# Nanobody substitutions at a strand of ribonuclease G

A tyrosine on a β-strand is the landmark of this site on ribonuclease G from Enterobacteriaceae. Its ring lies among leucine, valine and methionine side chains, with acidic residues, a helix and loops nearby. The binder is a 124-residue nanobody (VHH), numbered sequentially along the chain and not by an antibody scheme.

Target sequence: METVCYEIMREIVRVHHAYDSDRFLVYASPAVAEALKGEESHALAEVEIFVGKQVKVQVEPLYNQEQFDVVMM

Starting binder: QVQLQESGGGLVQAGGSLRLSCTVSGRLSSTFILGWFRQAAGKGREFVAAMIWRSGAGYHTDSVKGRFTISKDSAKNTMYLQMNSLKPEDTAVYYCAHRAGRSYLLSDEGFDNWGQGTQVTVSS

Modelled complex:
């Protein structure tokens, strides 16, 4: 779970400069989404500051804990 | 190598409906996004709608929201675009597009593979 939260944040940092977008939308499992909003929320906020864009997290109920998507909007 | 085949285009009167299909074949990863784009004569290719394949999560540009619906048939590896309440402004070549991975940009530069397109003509 923590490893997947790190993977998501690393993916955001990796791709943020590649394309012109307004914000990020992350789809994740219930457990990973809860962690990103809770125990990992400070780390996620630092990522938002670093990339200069808002990161929204949405729950995908059918995802297992290893599954996620990052959509640049 | 991913191959995309669009179908379902044609001539329709304003207010009418069409359903476009995009069948995906080749070396498909488990994670990808499919999109619909359109290009009117003399204009650039614009984003219409997209779907994250695994989740079925869909996105639509504002001008088609409420009129167009994106769906899939996973058994047939086919994405659909149901176009209702068609307007002359919807006249364009419609393209299916694909990108593998877990991070997606909803613009034409965010997609790697493209179909040959299908013409939709809406008469007044």
């Amino acid at each position: 779970m923590e490893t997947v939260c790190y993977e998501i944040m690393r993916e955001i940092v990796r791709v943020h400069h590649a394309y012109d977008s307004d914000r990020f939308l992350v789809y994740a499992s219930p457990a990973v989404a809860e962690a990103l909003k809770g125990e990992e929320s400070h780390a996620l906020a630092e990522v938002e500051i670093f990339v200069g864009k808002q990161v929204k997290v949405q729950v995908e109920p059918l995802y297992n804990q290893e599954q996620f998507d990052v959509v640049m909007m | 190598q991913v191959q995309l085949q669009e179908s379902g285009g044609g001539l329709v009167q304003a207010g009418g409906s069409l359903r476009l299909s995009c069948t995906v074949s080749g070396r498909l990863s488990s994670t990808f996004i499919l999109g619909w784009f359109r290009q009117a004569a003399g204009k650039g290719r614009e984003f219409v709608a997209a779907m994250i394949w695994r989740s079925g999560a869909g996105y639509h540009t504002d001008s088609v929201k409420g009129r167009f619906t994106i769906s899939k048939d996973s058994a047939k590896n086919t994405m659909y675009l149901q176009m209702n309440s068609l307007k002359p402004e919807d006249t364009a070549v419609y393209y299916c597009a694909h990108r593998a991975g877990r991070s997606y940009l909803l613009s034409d530069e965010g997609f790697d593979n493209w179909g040959q397109g299908t013409q939709v003509t809406v008469s007044s």

All structures and outcomes described here are model predictions, and none comes from an experiment.

In the starting design, the binder's CDR2 loop gathers around that tyrosine, Tyr27, and reaches target Glu60, Tyr63 and Gln67. CDR3 runs along the target strand from Asp69 to Met73, forming backbone hydrogen bonds with Val70 and Met72, and also touches target Glu11 and Tyr19. Each trial is made on the baseline, meaning the best design so far, and is compared with it.

## The two sides of the site

Trial 1 puts asparagine in place of Leu105 in the binder's CDR3, and the variant is predicted to bind worse. Leucine rests against target Tyr19 and Met72, and asparagine keeps both neighbors. The difference probably lies in the quality of the contact: an aromatic ring and a methionine suit a hydrocarbon side chain, whereas an amide gives up water there without finding a hydrogen-bond partner. Leu105 stays.

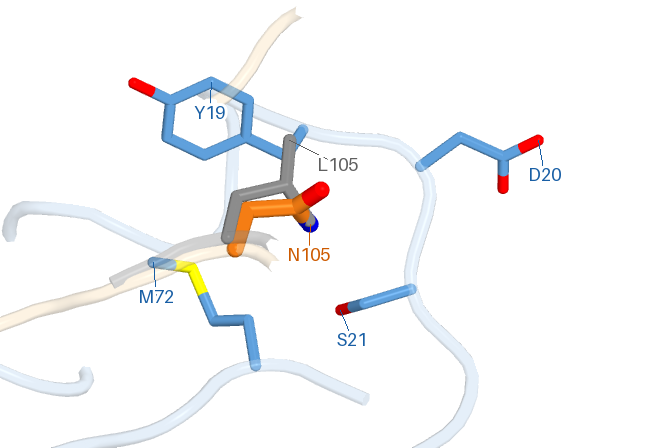
Asparagine in place of binder Leu105 near target Tyr19, Asp20, Ser21 and Met72, with the old side chain in gray, the new one in orange and target residues in blue. In every panel, a dashed line is a polar contact in that particular model; the text follows the consensus of the predictions, so the two can differ.

In trial 2, tyrosine in place of Ser55 in CDR2 is predicted to diminish binding sharply. The small serine fits against target Glu60 and Tyr63. The variant has no reliable modelled pose, so its contacts cannot be read, but a plausible inference is that the ring needs more room than this spot offers. The baseline is unchanged.

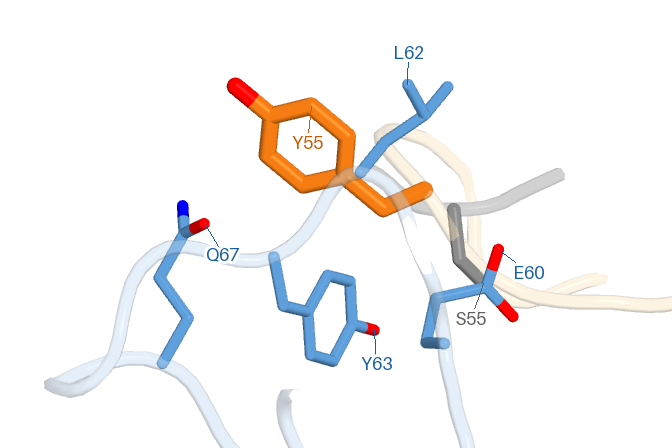
Tyrosine in place of binder Ser55, with target Glu60, Leu62, Tyr63 and Gln67.

## CDR3 along the target strand

With histidine in place of Tyr104, the design in trial 3 outperforms the baseline in silico. The binder's tyrosine lies against target Asp69 while its backbone pairs with Val70 and Met72. Histidine preserves all of this, adds a hydrogen bond to Asp69 and touches Val71. Further along, binder Leu106 gains a backbone hydrogen bond with target Met72. The smaller imidazole ring seems to place a donor where the carboxylate can use it, and His104 is carried forward.

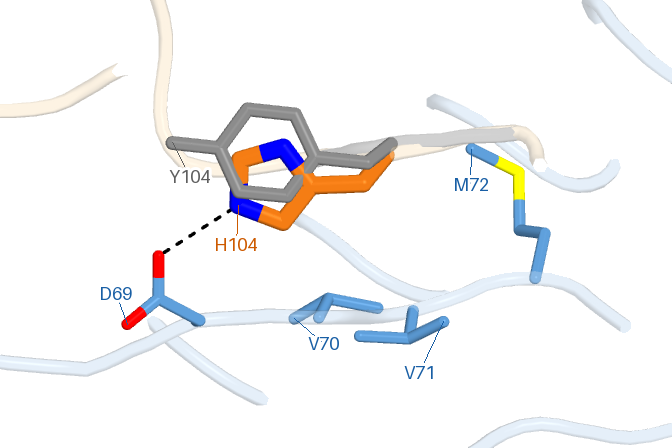
Histidine in place of binder Tyr104, with target Asp69, Val70, Val71 and Met72.

Trial 4 tests arginine in place of Ser107, which leaves predicted binding about the same. The binder's serine has no lasting contact with the target, while the longer arginine reaches the backbone of target Asp20 and forms a hydrogen bond. At the same time, the backbone bond between binder Leu106 and target Met72 disappears. Gain and loss may roughly cancel, and the substitution is not adopted.

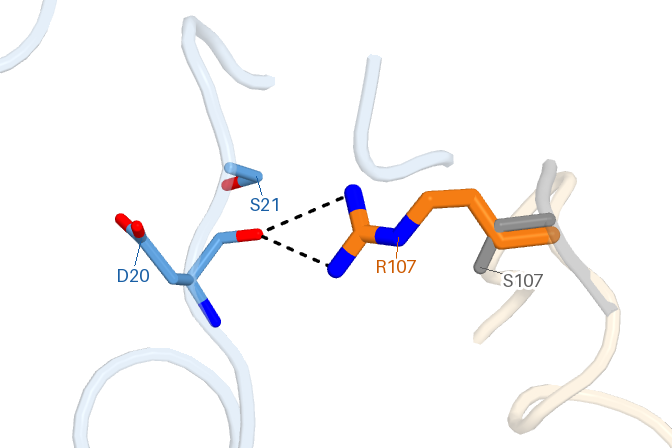
Arginine in place of binder Ser107, with target Asp20 and Ser21.

## Nonpolar contacts around Tyr27, Val71 and Tyr19

Methionine in place of Ile52, in trial 5, is predicted to bind much worse. Both side chains sit against target Tyr27 and Asp69, so the contacts alone do not explain the drop. Isoleucine is branched and fairly rigid, and it may fill this space or support CDR2 in a way that a long, flexible methionine cannot. The binder keeps Ile52.

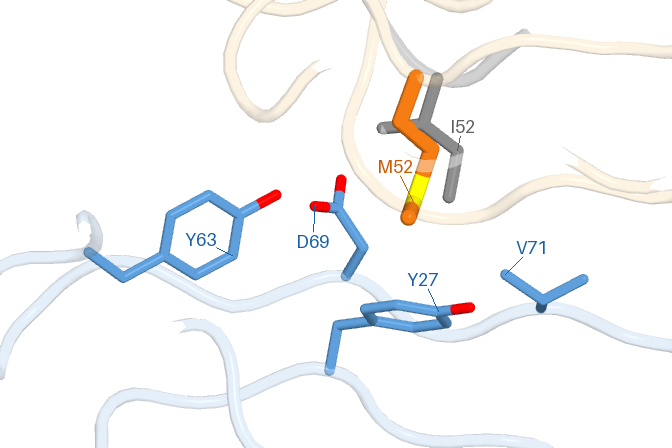
Methionine in place of binder Ile52, with target Tyr27, Tyr63, Asp69 and Val71.

Trial 6, with serine in place of Leu106, underperforms in silico by a wide margin. In the baseline, this CDR3 leucine covers target Val71 and its backbone bonds to Met72. The serine variant cannot be placed on the target with confidence. A short hydroxyl side chain would leave the valine poorly covered, which may loosen this end of the paired strands, and Leu106 is retained.

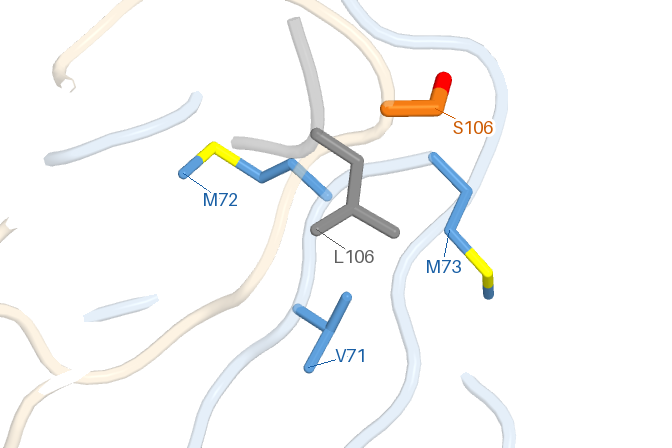
Serine in place of binder Leu106, laid onto the earlier design's pose, with target Val71, Met72 and Met73.

In trial 7, isoleucine in place of Glu109 is predicted to diminish binding. The binder's glutamate only grazes target Tyr19, and isoleucine makes fuller contact with the ring, so the added packing does not account for the result. Perhaps a charged residue is better suited to the edge of the interface, or helps hold the shape of CDR3. Glu109 remains.

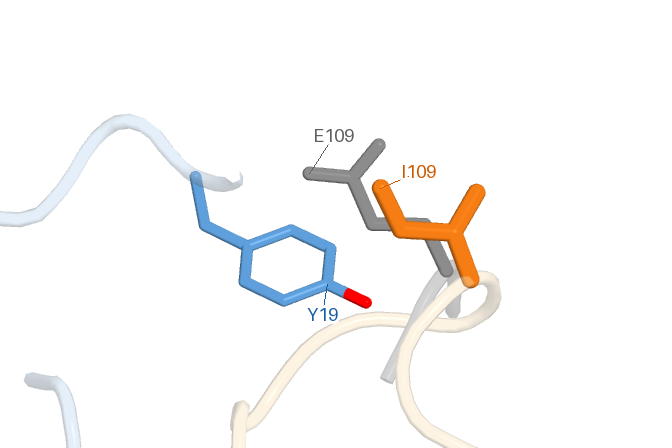
Isoleucine in place of binder Glu109, with target Tyr19.

## The Tyr27 patch and the helix

Trial 8 combines phenylalanine in place of Tyr59 with arginine in place of Ser103, and the pair is predicted to bind far worse. Binder Tyr59 lies across target Leu25, Tyr27, Val71 and Met73 and forms a hydrogen bond with Tyr27. Binder Ser103 touches and hydrogen-bonds to Glu11 on the target helix. No dependable pose emerges for the variant. Phenylalanine removes a hydroxyl, and arginine, though opposite in charge to Glu11, adds considerable bulk. This trial cannot separate the two effects, and neither substitution is kept.

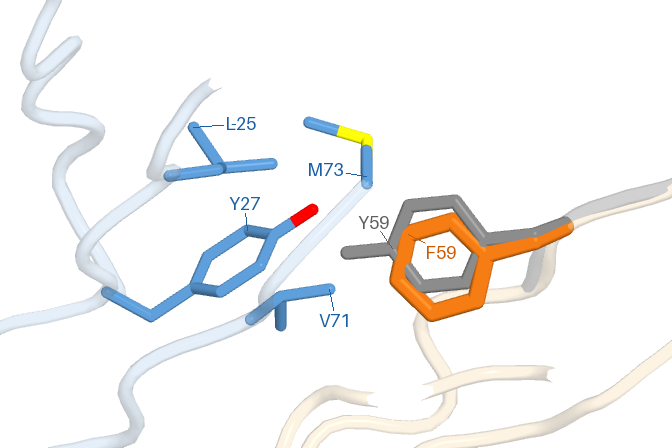
Phenylalanine in place of binder Tyr59, laid onto the earlier design's pose, with target Leu25, Tyr27, Val71 and Met73.

Tryptophan in place of Tyr59 and valine in place of His104, made together in trial 9, are predicted to diminish binding greatly. Again the model finds no trustworthy arrangement of the complex. The larger indole may crowd the patch around target Tyr27, and valine cannot supply the side-chain hydrogen bond that histidine makes to target Asp69. Either or both could be responsible, and the baseline stands.

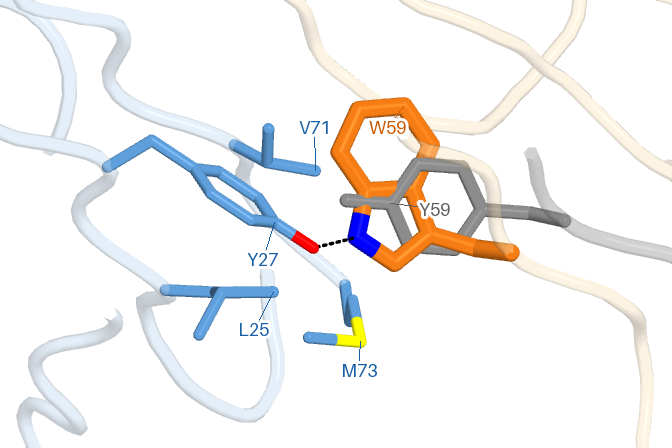
Tryptophan in place of binder Tyr59, with target Leu25, Tyr27, Val71 and Met73.

Trial 10 introduces lysine in place of Arg99 and alanine in place of Ser103, and it underperforms in silico. Binder Arg99 hydrogen-bonds to target Tyr19, whereas lysine keeps the charge but makes no persistent contact. Alanine still touches target Glu11 but lacks the hydroxyl that bonds to it. Each substitution thus removes a polar link, a likely cause of the decline, although their shares are unknown. Both are discarded.

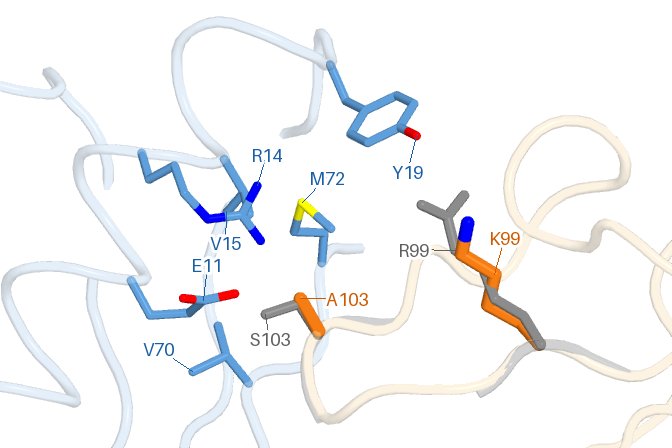
Alanine in place of binder Ser103 and lysine in place of Arg99, with target Glu11, Arg14, Val15, Tyr19, Val70 and Met72.

## CDR2 and the target loops

In trial 11, the design with tryptophan in place of Ser55 is predicted to bind far worse. Serine's fit against target Glu60 and Tyr63 gives way to an uncertain pose, as it does with tyrosine in trial 2. The shared result suggests that this position lacks space for a large aromatic side chain. Ser55 stays.

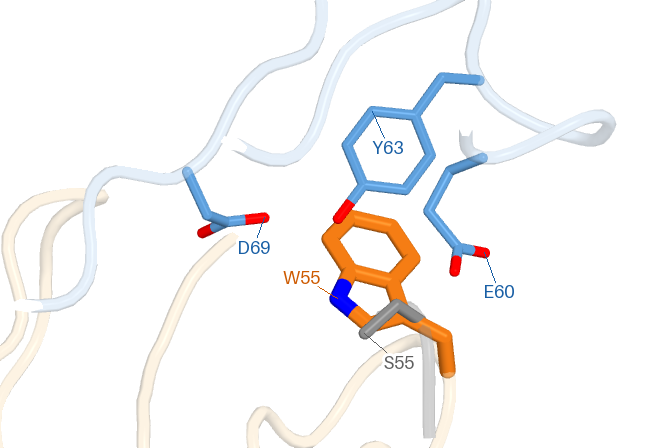
Tryptophan in place of binder Ser55, with target Glu60, Tyr63 and Asp69.

Trial 12 pairs phenylalanine in place of Tyr59 with arginine in place of Ser107, a combination predicted to boost binding. Phenylalanine stays against target Leu25, Tyr27 and Val71, giving up the hydrogen bond to Tyr27 and, in this model, the contact with Met73. Arginine again bonds to the backbone of target Asp20, and binder Leu106 again loses its backbone bond to target Met72.

Because Arg107 alone makes little difference in trial 4, the gain probably comes from Phe59 or from the two acting together. A largely nonpolar patch may favor a ring with no hydroxyl to bury. The result also points to Arg103 as the likelier problem in trial 8. Phe59 and Arg107 both enter the baseline.

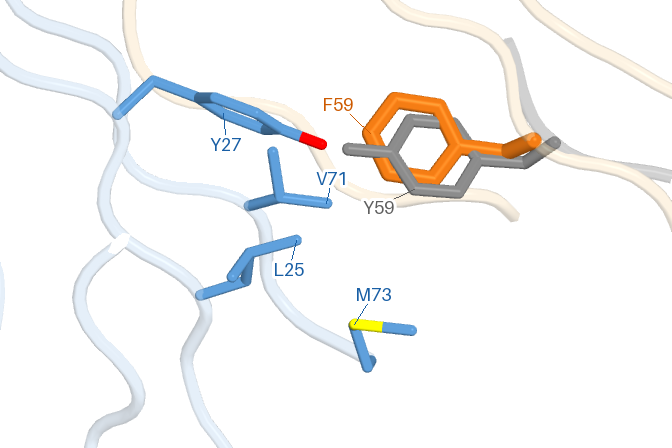
Phenylalanine in place of binder Tyr59, with target Leu25, Tyr27, Val71 and Met73.

## CDR3 from Phe68 to Met72

With tyrosine in place of Arg102 and phenylalanine in place of Leu106, trial 13 underperforms heavily in silico. Binder Arg102 leans on target Phe68 and pairs its backbone with Val70, while Leu106 covers target Val71. The variant's pose is too uncertain to interpret. Rigid rings at both ends of this segment may disturb its fit along the strand, and the change at 102 also removes a positive charge near acidic target residues. The cause cannot be assigned to one substitution, and both are dropped.

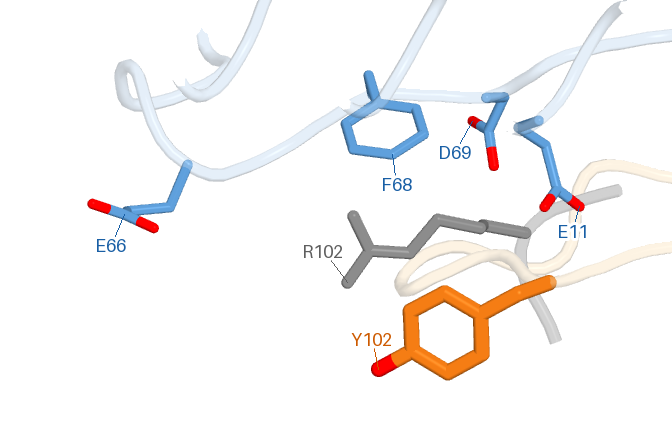
Tyrosine in place of binder Arg102, with target Glu11, Glu66, Phe68 and Asp69.

Trial 14 repeats asparagine in place of Leu105 on the current baseline, where it is predicted to diminish binding severely. Leucine touches both target Tyr19 and Met72, but this time asparagine reaches only Tyr19. The lost methionine contact may explain why the penalty exceeds that in trial 1. Both trials suggest a preference for a nonpolar side chain, and Leu105 is kept.

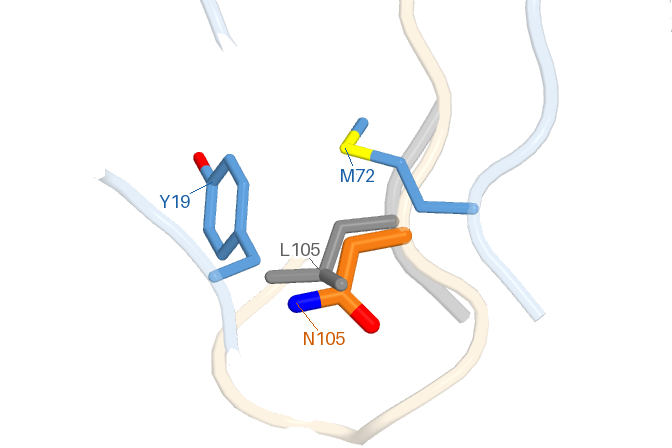
Asparagine in place of binder Leu105, with target Tyr19 and Met72.

## CDR1 and the margins of the interface

Glutamate in place of Asp108, in trial 15, has no appreciable effect on predicted binding. Neither version of this CDR3 residue engages the target steadily. Lengthening the side chain by a methylene while keeping its charge apparently matters little here, and the baseline keeps aspartate.

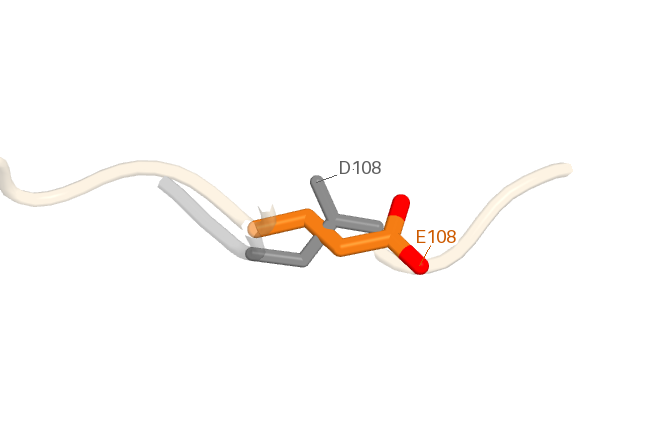
Glutamate in place of binder Asp108, with no target residue close enough to be drawn.

In trial 16, asparagine in place of Thr31 is predicted to bind better. The threonine, in CDR1, makes no stable contact, whereas asparagine forms a hydrogen bond with target Asp69. Its amide reaches further than the threonine hydroxyl and probably helps satisfy a carboxylate that binder His104 also engages. Asn31 joins the baseline.

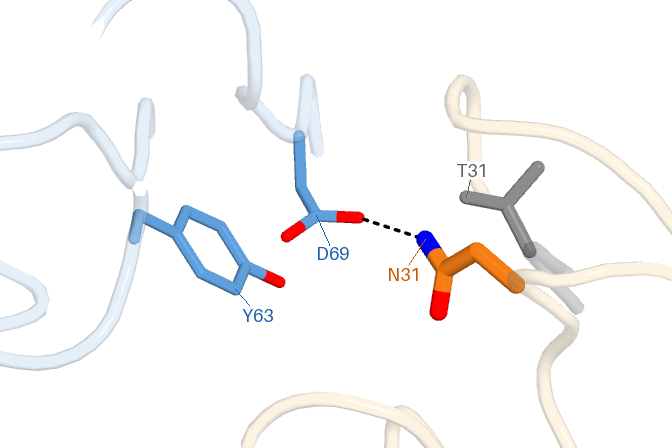
Asparagine in place of binder Thr31, with target Tyr63 and Asp69.

Trial 17 makes two substitutions, leucine in place of Ile33 and glutamate in place of Asp108, and outperforms the baseline in silico. Neither binder position holds a contact with the target before or after, so contacts offer no explanation. The neutral result for Glu108 in trial 15 hints that Leu33 matters more, perhaps by adjusting the packing of the binder's loops, but Leu33 is not tested alone. Both are carried forward.

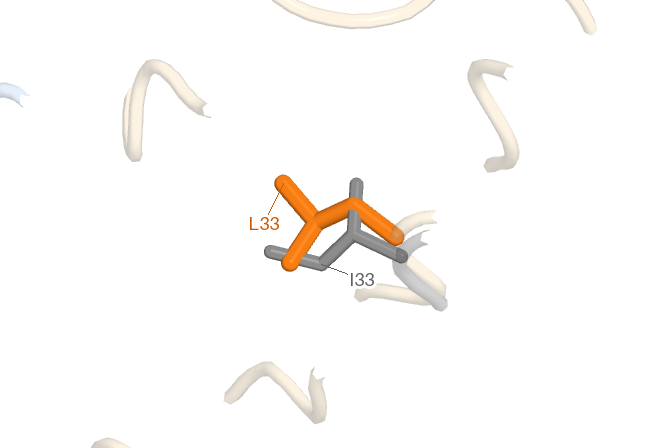
Leucine in place of binder Ile33, with no target residue close enough to be drawn.

## The complete interface

The design from trial 17 is the best overall and is predicted to bind far better than the starting nanobody. It differs from the start at Asn31, Leu33, Phe59, His104, Arg107 and Glu108. Its interface is modelled with confidence, and in it Phe59 also reaches target Met73.

Final binder: QVQLQESGGGLVQAGGSLRLSCTVSGRLSSNFLLGWFRQAAGKGREFVAAMIWRSGAGFHTDSVKGRFTISKDSAKNTMYLQMNSLKPEDTAVYYCAHRAGRSHLLREEGFDNWGQGTQVTVSS

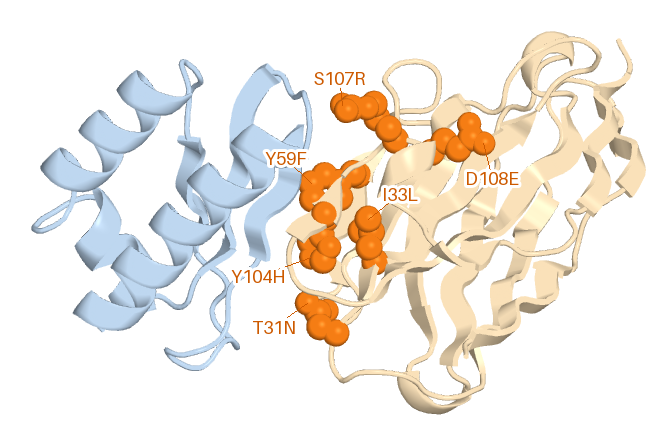
The whole final complex, with the target in pale blue, the binder in pale orange and the side chains that differ from the start as orange spheres.

## What the target favors

The predictions favor a binder whose CDR3 pairs with the backbone of target Val70 and Met72, through binder Arg102 and His104. Nonpolar side chains flank that pairing: Leu105 against target Tyr19 and Met72, Leu106 against Val71, Ile52 against Tyr27, and Phe59 across Leu25, Tyr27, Val71 and Met73, the last favored in the company of Arg107.

Target Asp69 is best served by compact hydrogen-bond donors, here the binder's His104 and Asn31. The models also favor keeping binder Ser103 at target Glu11 and binder Arg99 at target Tyr19, although these are tested only in combination, and a small residue at binder position 55 beside target Glu60 and Tyr63.

The predictions argue against large aromatics at binder position 55, small polar residues at 105 or 106, methionine at 52, isoleucine at 109 and probably arginine at 103. On this surface, an added contact is not enough for a predicted gain; the side chain also has to match the space and polarity of its position.